The surface this antibody covers is formed mainly by two helices and a short loop that leads into a third. It mixes acidic and basic side chains with a leucine and several glycines, where the backbone lies open. It belongs to a protein from Actinomycetota that contains a class I aminoacyl-tRNA synthetase anticodon-binding domain, and the binder is an Fv made of heavy and light variable domains. Every structure and binding outcome here is predicted by computation, and none is measured.

Target sequence: MVLLGEAPEMLAFLFTAGDAVVIEEDARATLKEGAADVLDAAIGALEPLEDFSAEPIQAALREAIVDGLGVKPRLAFGPLRVAVSGRRISPPLFESMEILGRESSLGRLRALRASL

Starting Fv: VH: QVQLQQSDAELVKPGASVKISCKASGYPSTGPVMHWVKQKPEQGLEWIGYIWYYSGSTKYNEKFKGKATLTADKSSSTAYMQLNSLTSEDSAVYFCKMNAYSYWGQGTTLTVSS VL: DIVMTQSQKFMSTSLGNRVSVTCKASQNVDTFLAWFQQKPGQSPKTLIYSASRRFSGVPDRFTGSGSGTDFTLTINNVQSEDLAEYFCQQYLGGKLTFGGGTKLEIK

This is the structural model for those sequences.
Amino acid sequence: MVLLGEAPEMLAFLFTAGDAVVIEEDARATLKEGAADVLDAAIGALEPLEDFSAEPIQAALREAIVDGLGVKPRLAFGPLRVAVSGRRISPPLFESMEILGRESSLGRLRALRASL
Amino acid sequence: QVQLQQSDAELVKPGASVKISCKASGYPSTGPVMHWVKQKPEQGLEWIGYIWYYSGSTKYNEKFKGKATLTADKSSSTAYMQLNSLTSEDSAVYFCKMNAYSYWGQGTTLTVSS
Amino acid sequence: DIVMTQSQKFMSTSLGNRVSVTCKASQNVDTFLAWFQQKPGQSPKTLIYSASRRFSGVPDRFTGSGSGTDFTLTINNVQSEDLAEYFCQQYLGGKLTFGGGTKLEIK
């Protein structure tokens, strides 16, 4: 549970227009070779997803990235966190995507993908 | 149940092009990755590349760049592989394959003859 | 490229026996390894993924083990329908490479 007193900066991305999210330099620096493939997989899995809630989002992303690309689970979602929040460390990714909705979540993934 | 149905065997002349299809059924409309694999009796299995159905993004084995072109039609759940400038070395069975380890198509035999 | 080596091209066994097929990767592929069965004139069929997990519908007499560079497919209580060729495949990072195959004969 996120406490009411947590830093506003960690939550600000939920209230920012999708393509206006600023990617922090230390977050961008974590993106390795293969980040583009991870983002492509995420976009492809989420765009047709009918139920855009946390559990279906997580299942779709795991199938596309872990199973589809052979990416270790602990490495699978880093590029997505960077795209969605602009930060290396963020609130729970899938719940954040549910709150943001499909259009905002995909817009952020596409924006980061285009910059690579 | 997931099924990958490939187009029929092809007999073509050297220098021609061929387009092999792979239609997926029984899978959710979410866009899985489709891999393409070449099998020759004496050379085993070679990975050609993959395509994401929805985005159209591709990745190729360097060996097949310029030889193979992967496309997809998400509305029909069909992936395609075009092979160009065919030679006898392209004679093989070609498989589509869903994801890294899941389902295989039945194979399409390509014969390139003089 | 990651080279997958199956050092045994042919193996013979008898009904009811246990047989082990080995596969070696030229570099660490973690557990991103699959095993396939291919019968003459047919397409490959998935047996094992993630090194040790059985694919849907695969009998429990097929088991996979290993991680990193050394992998084993074990077939317990070999049946006549197990006459086939067996391939390993690594899938780390979405680039696939395959072992050369092991043909299993049943006496």

Binder residues carry the prefix H: or L:, and target residues carry none. Numbering runs sequentially along each chain rather than following an antibody scheme. Each mutant is compared with the parent, the best design up to that point.

In the starting model, CDR-H2 lies along one helix, where H:Lys59 forms a salt bridge with Asp37, H:Ser57 hydrogen-bonds to Asp40 and H:Trp52 rests against Ala41. H:Tyr101 hydrogen-bonds to Asp67 on the other helix. The light chain holds the stretch from Leu69 to Lys72, partly through backbone hydrogen bonds from L:Gly93 and L:Gly94.

The first mutant combines H:Tyr101Ala in CDR-H3 with L:Phe32Leu in CDR-L1 and, compared with the parent, is predicted to bind more tightly. Alanine gives up the tyrosine's hydrogen bond and only grazes Asp67, while leucine keeps the phenylalanine's contacts with Gly70 and Lys72 but not Val71. The H:Lys59 salt bridge and the backbone bond from L:Gly93 to Leu69 also disappear. In exchange, L:Ser50 hydrogen-bonds to Asp67, L:Tyr49 settles against that residue, and H:Asn99 meets Gly68. Trimming two rings may let the target seat differently, although their separate effects are unknown. Both replacements pass into the new parent.

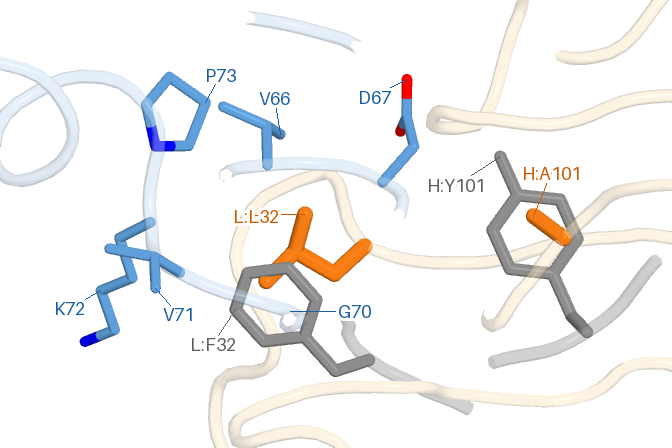
H:Tyr101Ala and L:Phe32Leu near Asp67, Gly70, Val71 and Lys72, with old side chains in gray, new ones in orange and target residues in blue. Dashes in these pictures mark polar contacts in a single prediction; only those that persist from model to model count as bonds in the text.

H:Met34Ala, in CDR-H1, appears detrimental to predicted binding. Neither residue makes a lasting contact with the target, so the interface offers no explanation. This position usually points into the core of the domain, and a cavity there could weaken the support for the loops. Methionine stays.

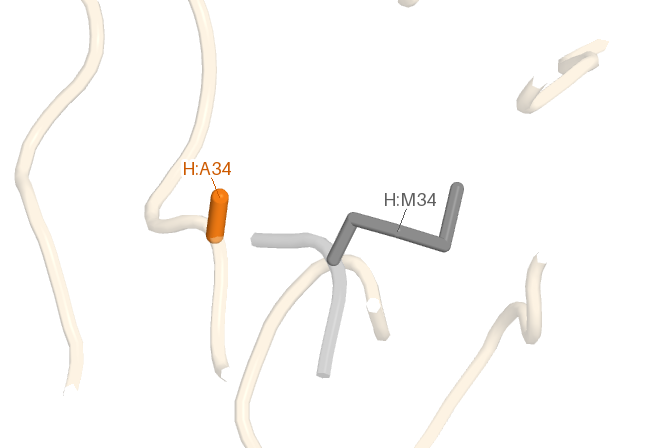
H:Met34Ala, with no target residue close enough to be drawn.

Predicted affinity after L:Tyr91Ile, in CDR-L3, is greatly reduced. In the parent, the tyrosine both lies against Asp67 and hydrogen-bonds to it. Isoleucine touches Asp67 and Gly70, but its side chain has no donor to offer. A carboxylate enclosed in an interface needs polar partners to make up for the water it loses, which probably accounts for the value of the tyrosine.

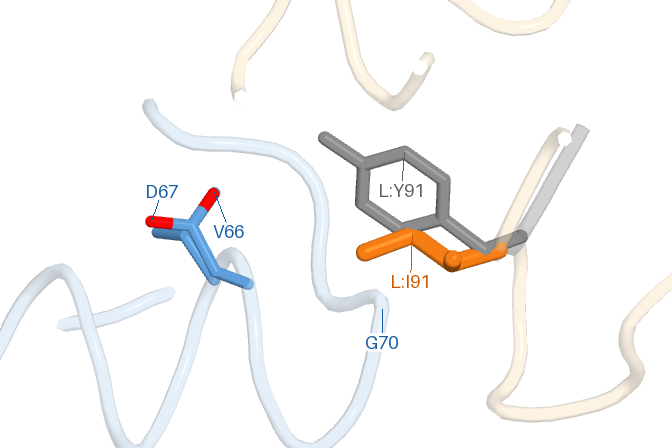
L:Tyr91Ile beside Val66, Asp67 and Gly70.

When H:Trp52Arg in CDR-H2 is evaluated, the computed call is neutral. The indole spreads over Asp37, Asp40, Ala41 and Leu69, whereas arginine engages only Asp37, with which it forms a salt bridge. The ion pair seems to compensate for the lost packing. With nothing gained, the parent keeps its tryptophan.

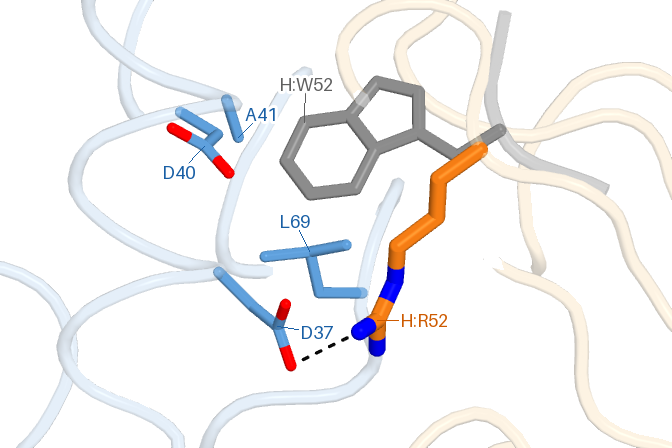
H:Trp52Arg with Asp37, Asp40, Ala41 and Leu69.

L:Ser50Met in CDR-L2, together with L:Gly93Ser in CDR-L3, produces much looser binding in the model. Methionine cannot reproduce the serine's hydrogen bond and merely brushes Asp67 and Pro73, while L:Ser93 preserves the backbone bond to Gly70. H:Val33 gains contact with Gly68, but H:Pro28 leaves Pro48, H:Trp52 leaves Leu69 and L:Tyr49 leaves Asp67. The poorer surroundings of Asp67 are a plausible cause, though either replacement could contribute.

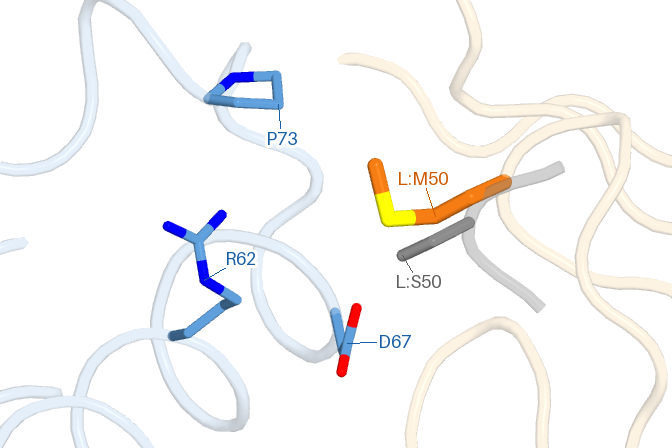
L:Ser50Met near Arg62, Asp67 and Pro73.

L:Tyr91Asp appears highly detrimental to predicted binding. The tyrosine's packing and hydrogen bond with Asp67 are removed, and the mutant cannot be placed reliably on the target. In the parent's arrangement, the new carboxylate would be near that of Asp67, so repulsion is likely. Like isoleucine, aspartate lacks both the ring and the hydroxyl.

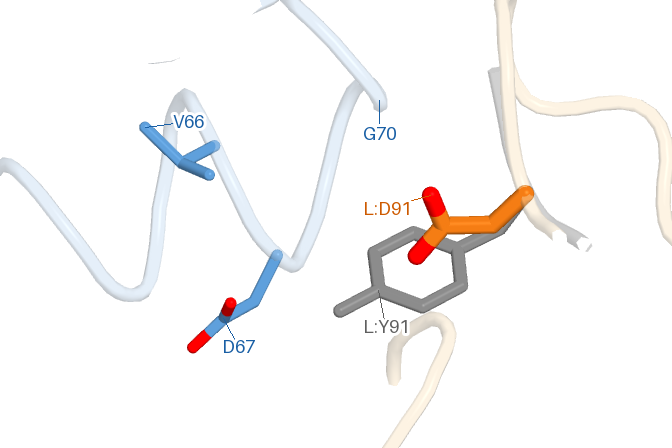
L:Tyr91Asp with Val66, Asp67 and Gly70.

With H:Asn99Asp in CDR-H3 and L:Leu32Pro, expected affinity falls steeply. The parent uses these positions to touch Gly68, and Gly70 and Lys72, respectively, but the mutant yields no trustworthy arrangement to compare. Aspartate would bring negative charge toward an acidic helix, and proline could distort CDR-L1. The pair does not reveal which matters more.

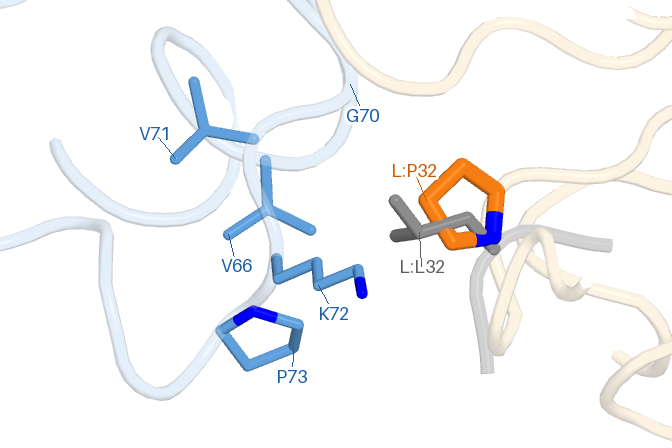
L:Leu32Pro near Gly70, Val71 and Lys72.

For H:Val33His, in CDR-H1, the computed verdict is neutral. Valine and histidine alike make only glancing contact with Gly68 and Leu69. The contacts of H:Pro28 with Pro48 and of H:Trp52 with Leu69 lapse without evident cost, which suggests that neither is essential. Valine is retained.

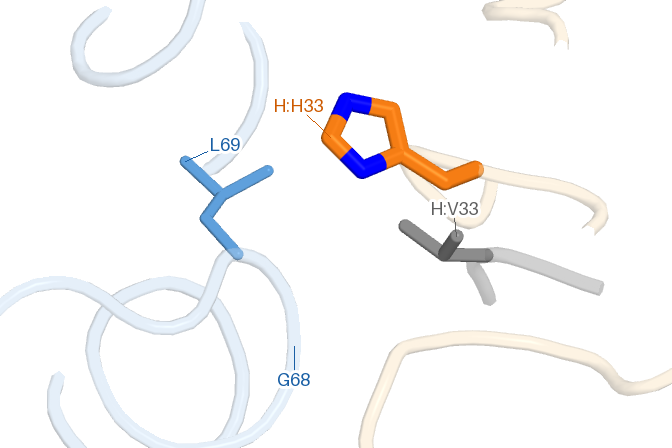
H:Val33His beside Gly68 and Leu69.

H:Ser55Glu in CDR-H2 is predicted to bind far more loosely than the parent. The serine has no persistent partner on the target, but the longer glutamate carries a negative charge close to Asp40. Repulsion is the likely reason, and it illustrates how a position that makes no contact can still be constrained by nearby charge.

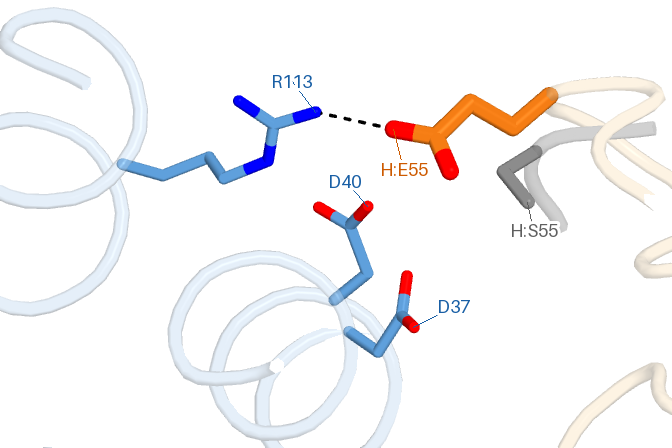
H:Ser55Glu near Asp37, Asp40 and Arg113.

L:Leu32Tyr appears strongly detrimental in the prediction. Leucine fits against Gly70 and Lys72, whereas with tyrosine the model finds no dependable binding geometry. The starting design accommodates phenylalanine here, so a ring is not excluded in every setting. The added hydroxyl, or the altered seating of the present parent, may leave too little room.

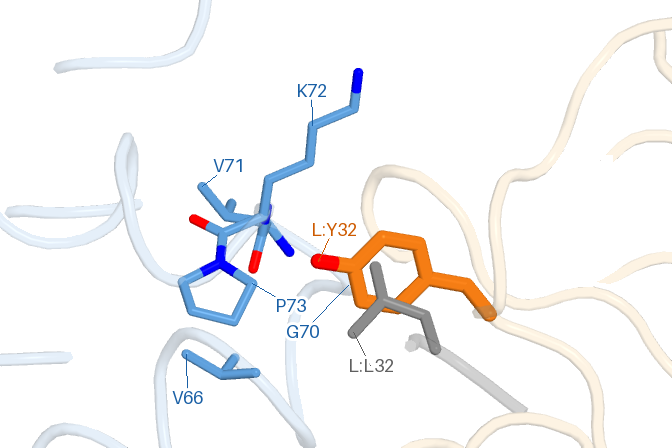
L:Leu32Tyr with Gly70, Val71, Lys72 and Pro73.

Modelled affinity after H:Val33Leu and L:Ser50Lys is much reduced. The new contacts look attractive, since leucine rests on Leu69 where valine hardly reaches it, and lysine turns the hydrogen bond with Asp67 into a salt bridge. H:Tyr50 also engages Asp37 and Leu69, and H:Lys59 again pairs with Asp37. Against this, L:Tyr49 loses Asp67, H:Trp52 loses Leu69 and H:Pro28 loses Pro48. The contacts do not clearly account for so large a drop. Lysine may be too long for the site, but its effect is not separated from that of leucine.

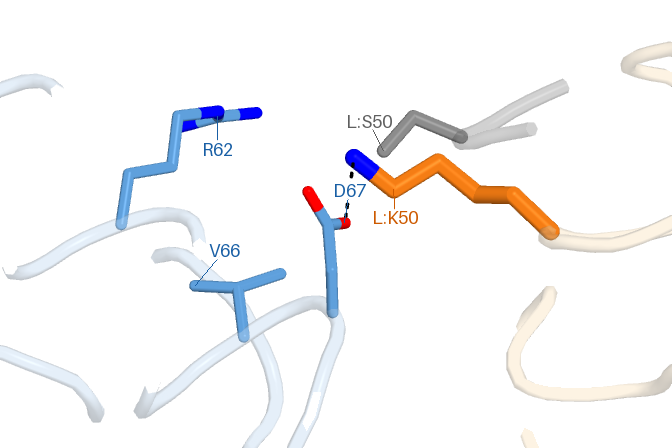
L:Ser50Lys among Arg62, Val66 and Asp67.

The combination of H:Trp52Tyr and L:Ser50Thr receives an unfavorable computed call. Tyrosine keeps contact with Asp40 and Ala41 and hydrogen-bonds to their backbone, but gives up Asp37 and Leu69. Threonine bonds to Arg62 in place of Asp67. H:Tyr27 gains contact with Glu63, while L:Tyr91 no longer lies against Asp67. Since position 52 tolerates arginine, the weakened hold on Asp67 is the likelier cause, although this mutant cannot establish it.

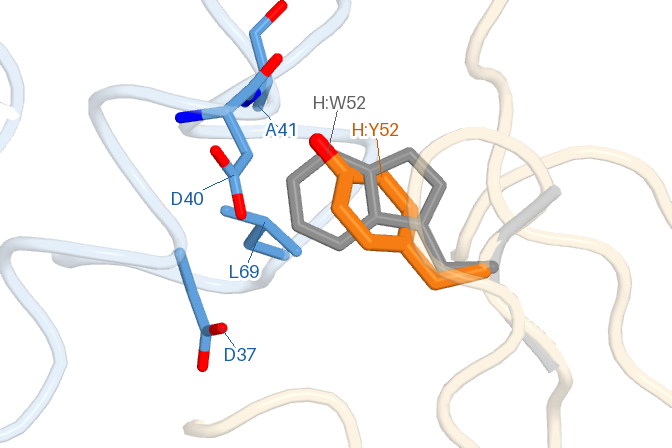
H:Trp52Tyr with Asp37, Asp40, Ala41 and Leu69.

H:Asn99Gln, compared with the parent, produces tighter predicted binding. Both amides lie against Gly68, so no new partner explains the gain. Glutamine is longer by one methylene and may fit more closely over the exposed backbone while remaining uncharged, unlike the aspartate tried earlier. This mutant becomes the parent.

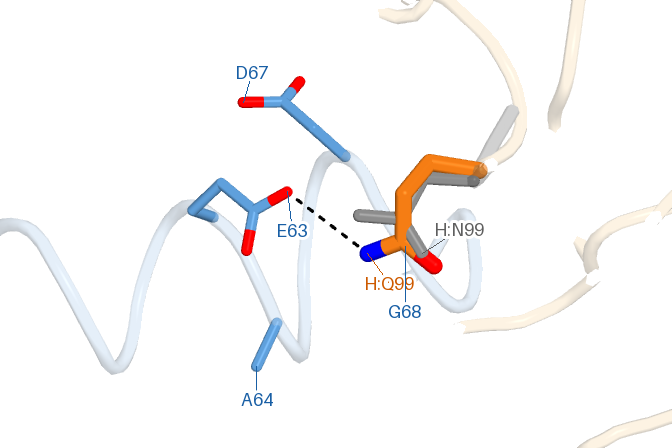
H:Asn99Gln near Glu63, Ala64, Asp67 and Gly68.

L:Ser50Tyr appears very damaging to modelled binding. The ring moves against Val66, and the serine's hydrogen bond to Asp67 is lost. L:Tyr91 also loses both its hydrogen bond and its packing with Asp67. Because this replacement is made alone, the disruption can be traced to position 50, where a bulky residue probably pushes the aspartate away from its partners.

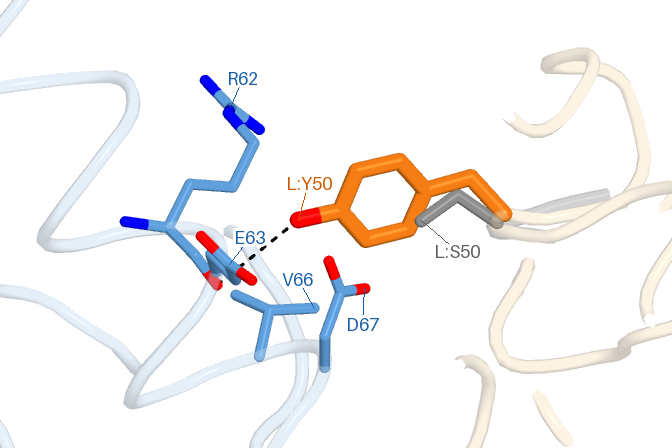
L:Ser50Tyr with Arg62, Glu63, Val66 and Asp67.

After L:Arg53Tyr in CDR-L2 and L:Tyr91Asp, predicted affinity is sharply reduced. The parent's arginine lies against Arg62 despite their like charges, and its L:Tyr91 holds Asp67. The mutant docks in a different way, with L:Tyr53 against Arg110 and L:Asp91 forming a salt bridge and a backbone hydrogen bond with Arg113. These contacts belong to another binding mode and say little about relieving repulsion at Arg62. The result agrees with the poor showing of L:Tyr91Asp alone.

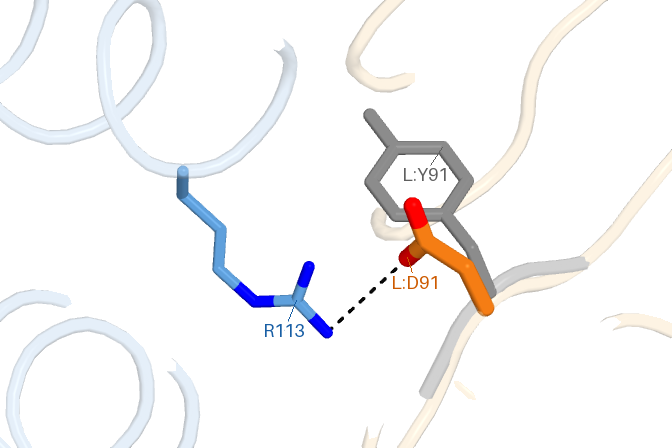
L:Tyr91Asp near Arg113, with the old binder laid onto the new pose.

When L:Gly93Pro is evaluated, the computed call is strongly unfavorable. Glycine makes a backbone hydrogen bond with Gly70, and with proline the position of the Fv becomes uncertain. Proline lacks an amide hydrogen and restricts the backbone, so it probably disturbs the pairing that serine is able to preserve.

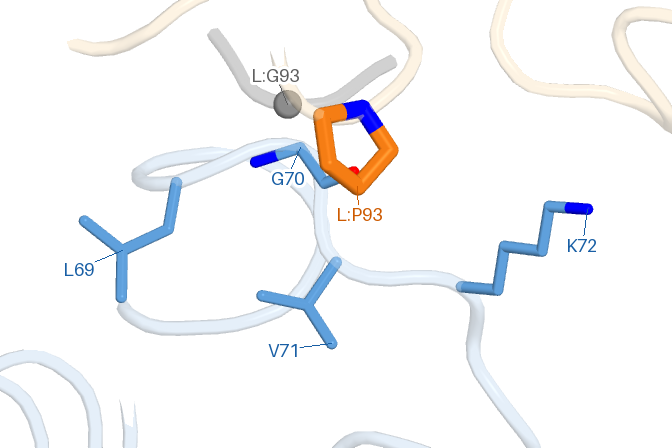
L:Gly93Pro beside Leu69, Gly70, Val71 and Lys72.

L:Ser50Val with L:Gly94Asp, in CDR-L3, is expected to bind much more loosely than the parent. The original residues hydrogen-bond to Asp67 and to the backbone of Leu69, respectively, and the mutant gives no credible model of the complex. Valine lacks the hydroxyl, and aspartate may strain a turn suited to glycine. Either could be responsible, and neither is kept.

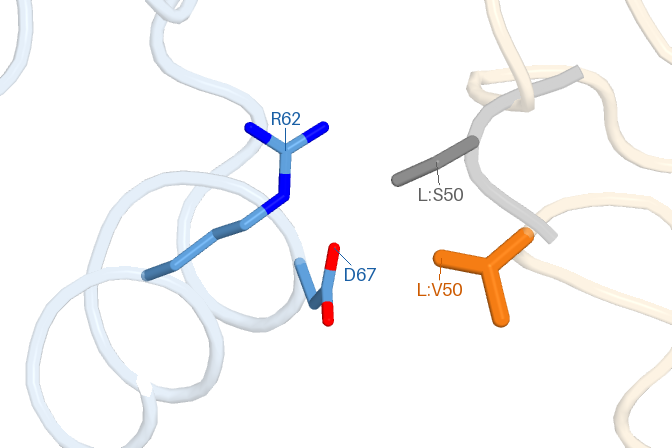
L:Ser50Val near Arg62 and Asp67.

The best design overall carries H:Tyr101Ala, L:Phe32Leu and H:Asn99Gln. It is predicted to bind far better than the starting Fv, and its interface is modelled with confidence.

Final Fv: VH: QVQLQQSDAELVKPGASVKISCKASGYPSTGPVMHWVKQKPEQGLEWIGYIWYYSGSTKYNEKFKGKATLTADKSSSTAYMQLNSLTSEDSAVYFCKMQAASYWGQGTTLTVSS VL: DIVMTQSQKFMSTSLGNRVSVTCKASQNVDTLLAWFQQKPGQSPKTLIYSASRRFSGVPDRFTGSGSGTDFTLTINNVQSEDLAEYFCQQYLGGKLTFGGGTKLEIK

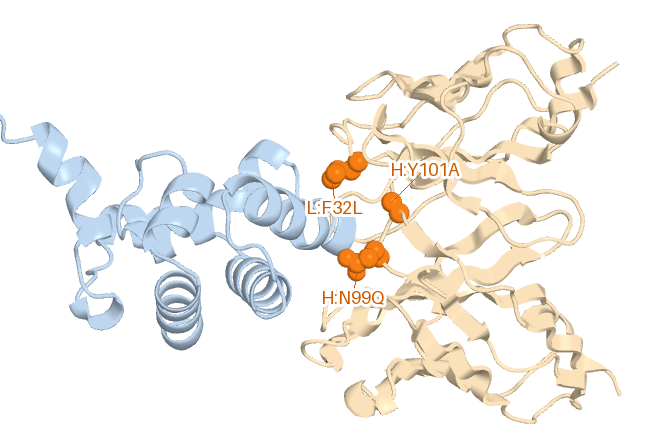
The whole final complex, with the target in pale blue, the binder in pale orange and the side chains that differ from the start as orange spheres.

For this target, the predictions favor a binder organized around Asp67. That residue hydrogen-bonds with the small hydroxyl side chain of L:Ser50, the aromatic L:Tyr91 and the backbone of H:Ala100, while L:Tyr49 lies alongside. Next to it, Gly68 suits the neutral amide of H:Gln99. Leu69 and Gly70 pair with the backbone of L:Gly94 and L:Gly93, and the favored design combines leucine at L:32 with a small residue at H:101.

Around this center, H:Tyr27 hydrogen-bonds to Glu63, L:Asp30 pairs with Arg74, L:Leu92 touches Lys72, and H:Trp52 and H:Tyr54 cover the helix bearing Asp40. There is some latitude toward the edge, where arginine at H:52 and histidine at H:33 are tolerated. The predictions disfavor acidic side chains near Asp40 or Asp67, bulk at L:50, loss of the tyrosine at L:91, tyrosine at L:32, proline at L:93 and trimming of H:Met34. Added salt bridges give no predicted gain in these mutants, and the designs that fare best keep the neutral hydrogen bonds to Asp67 and the backbone pairing beside it.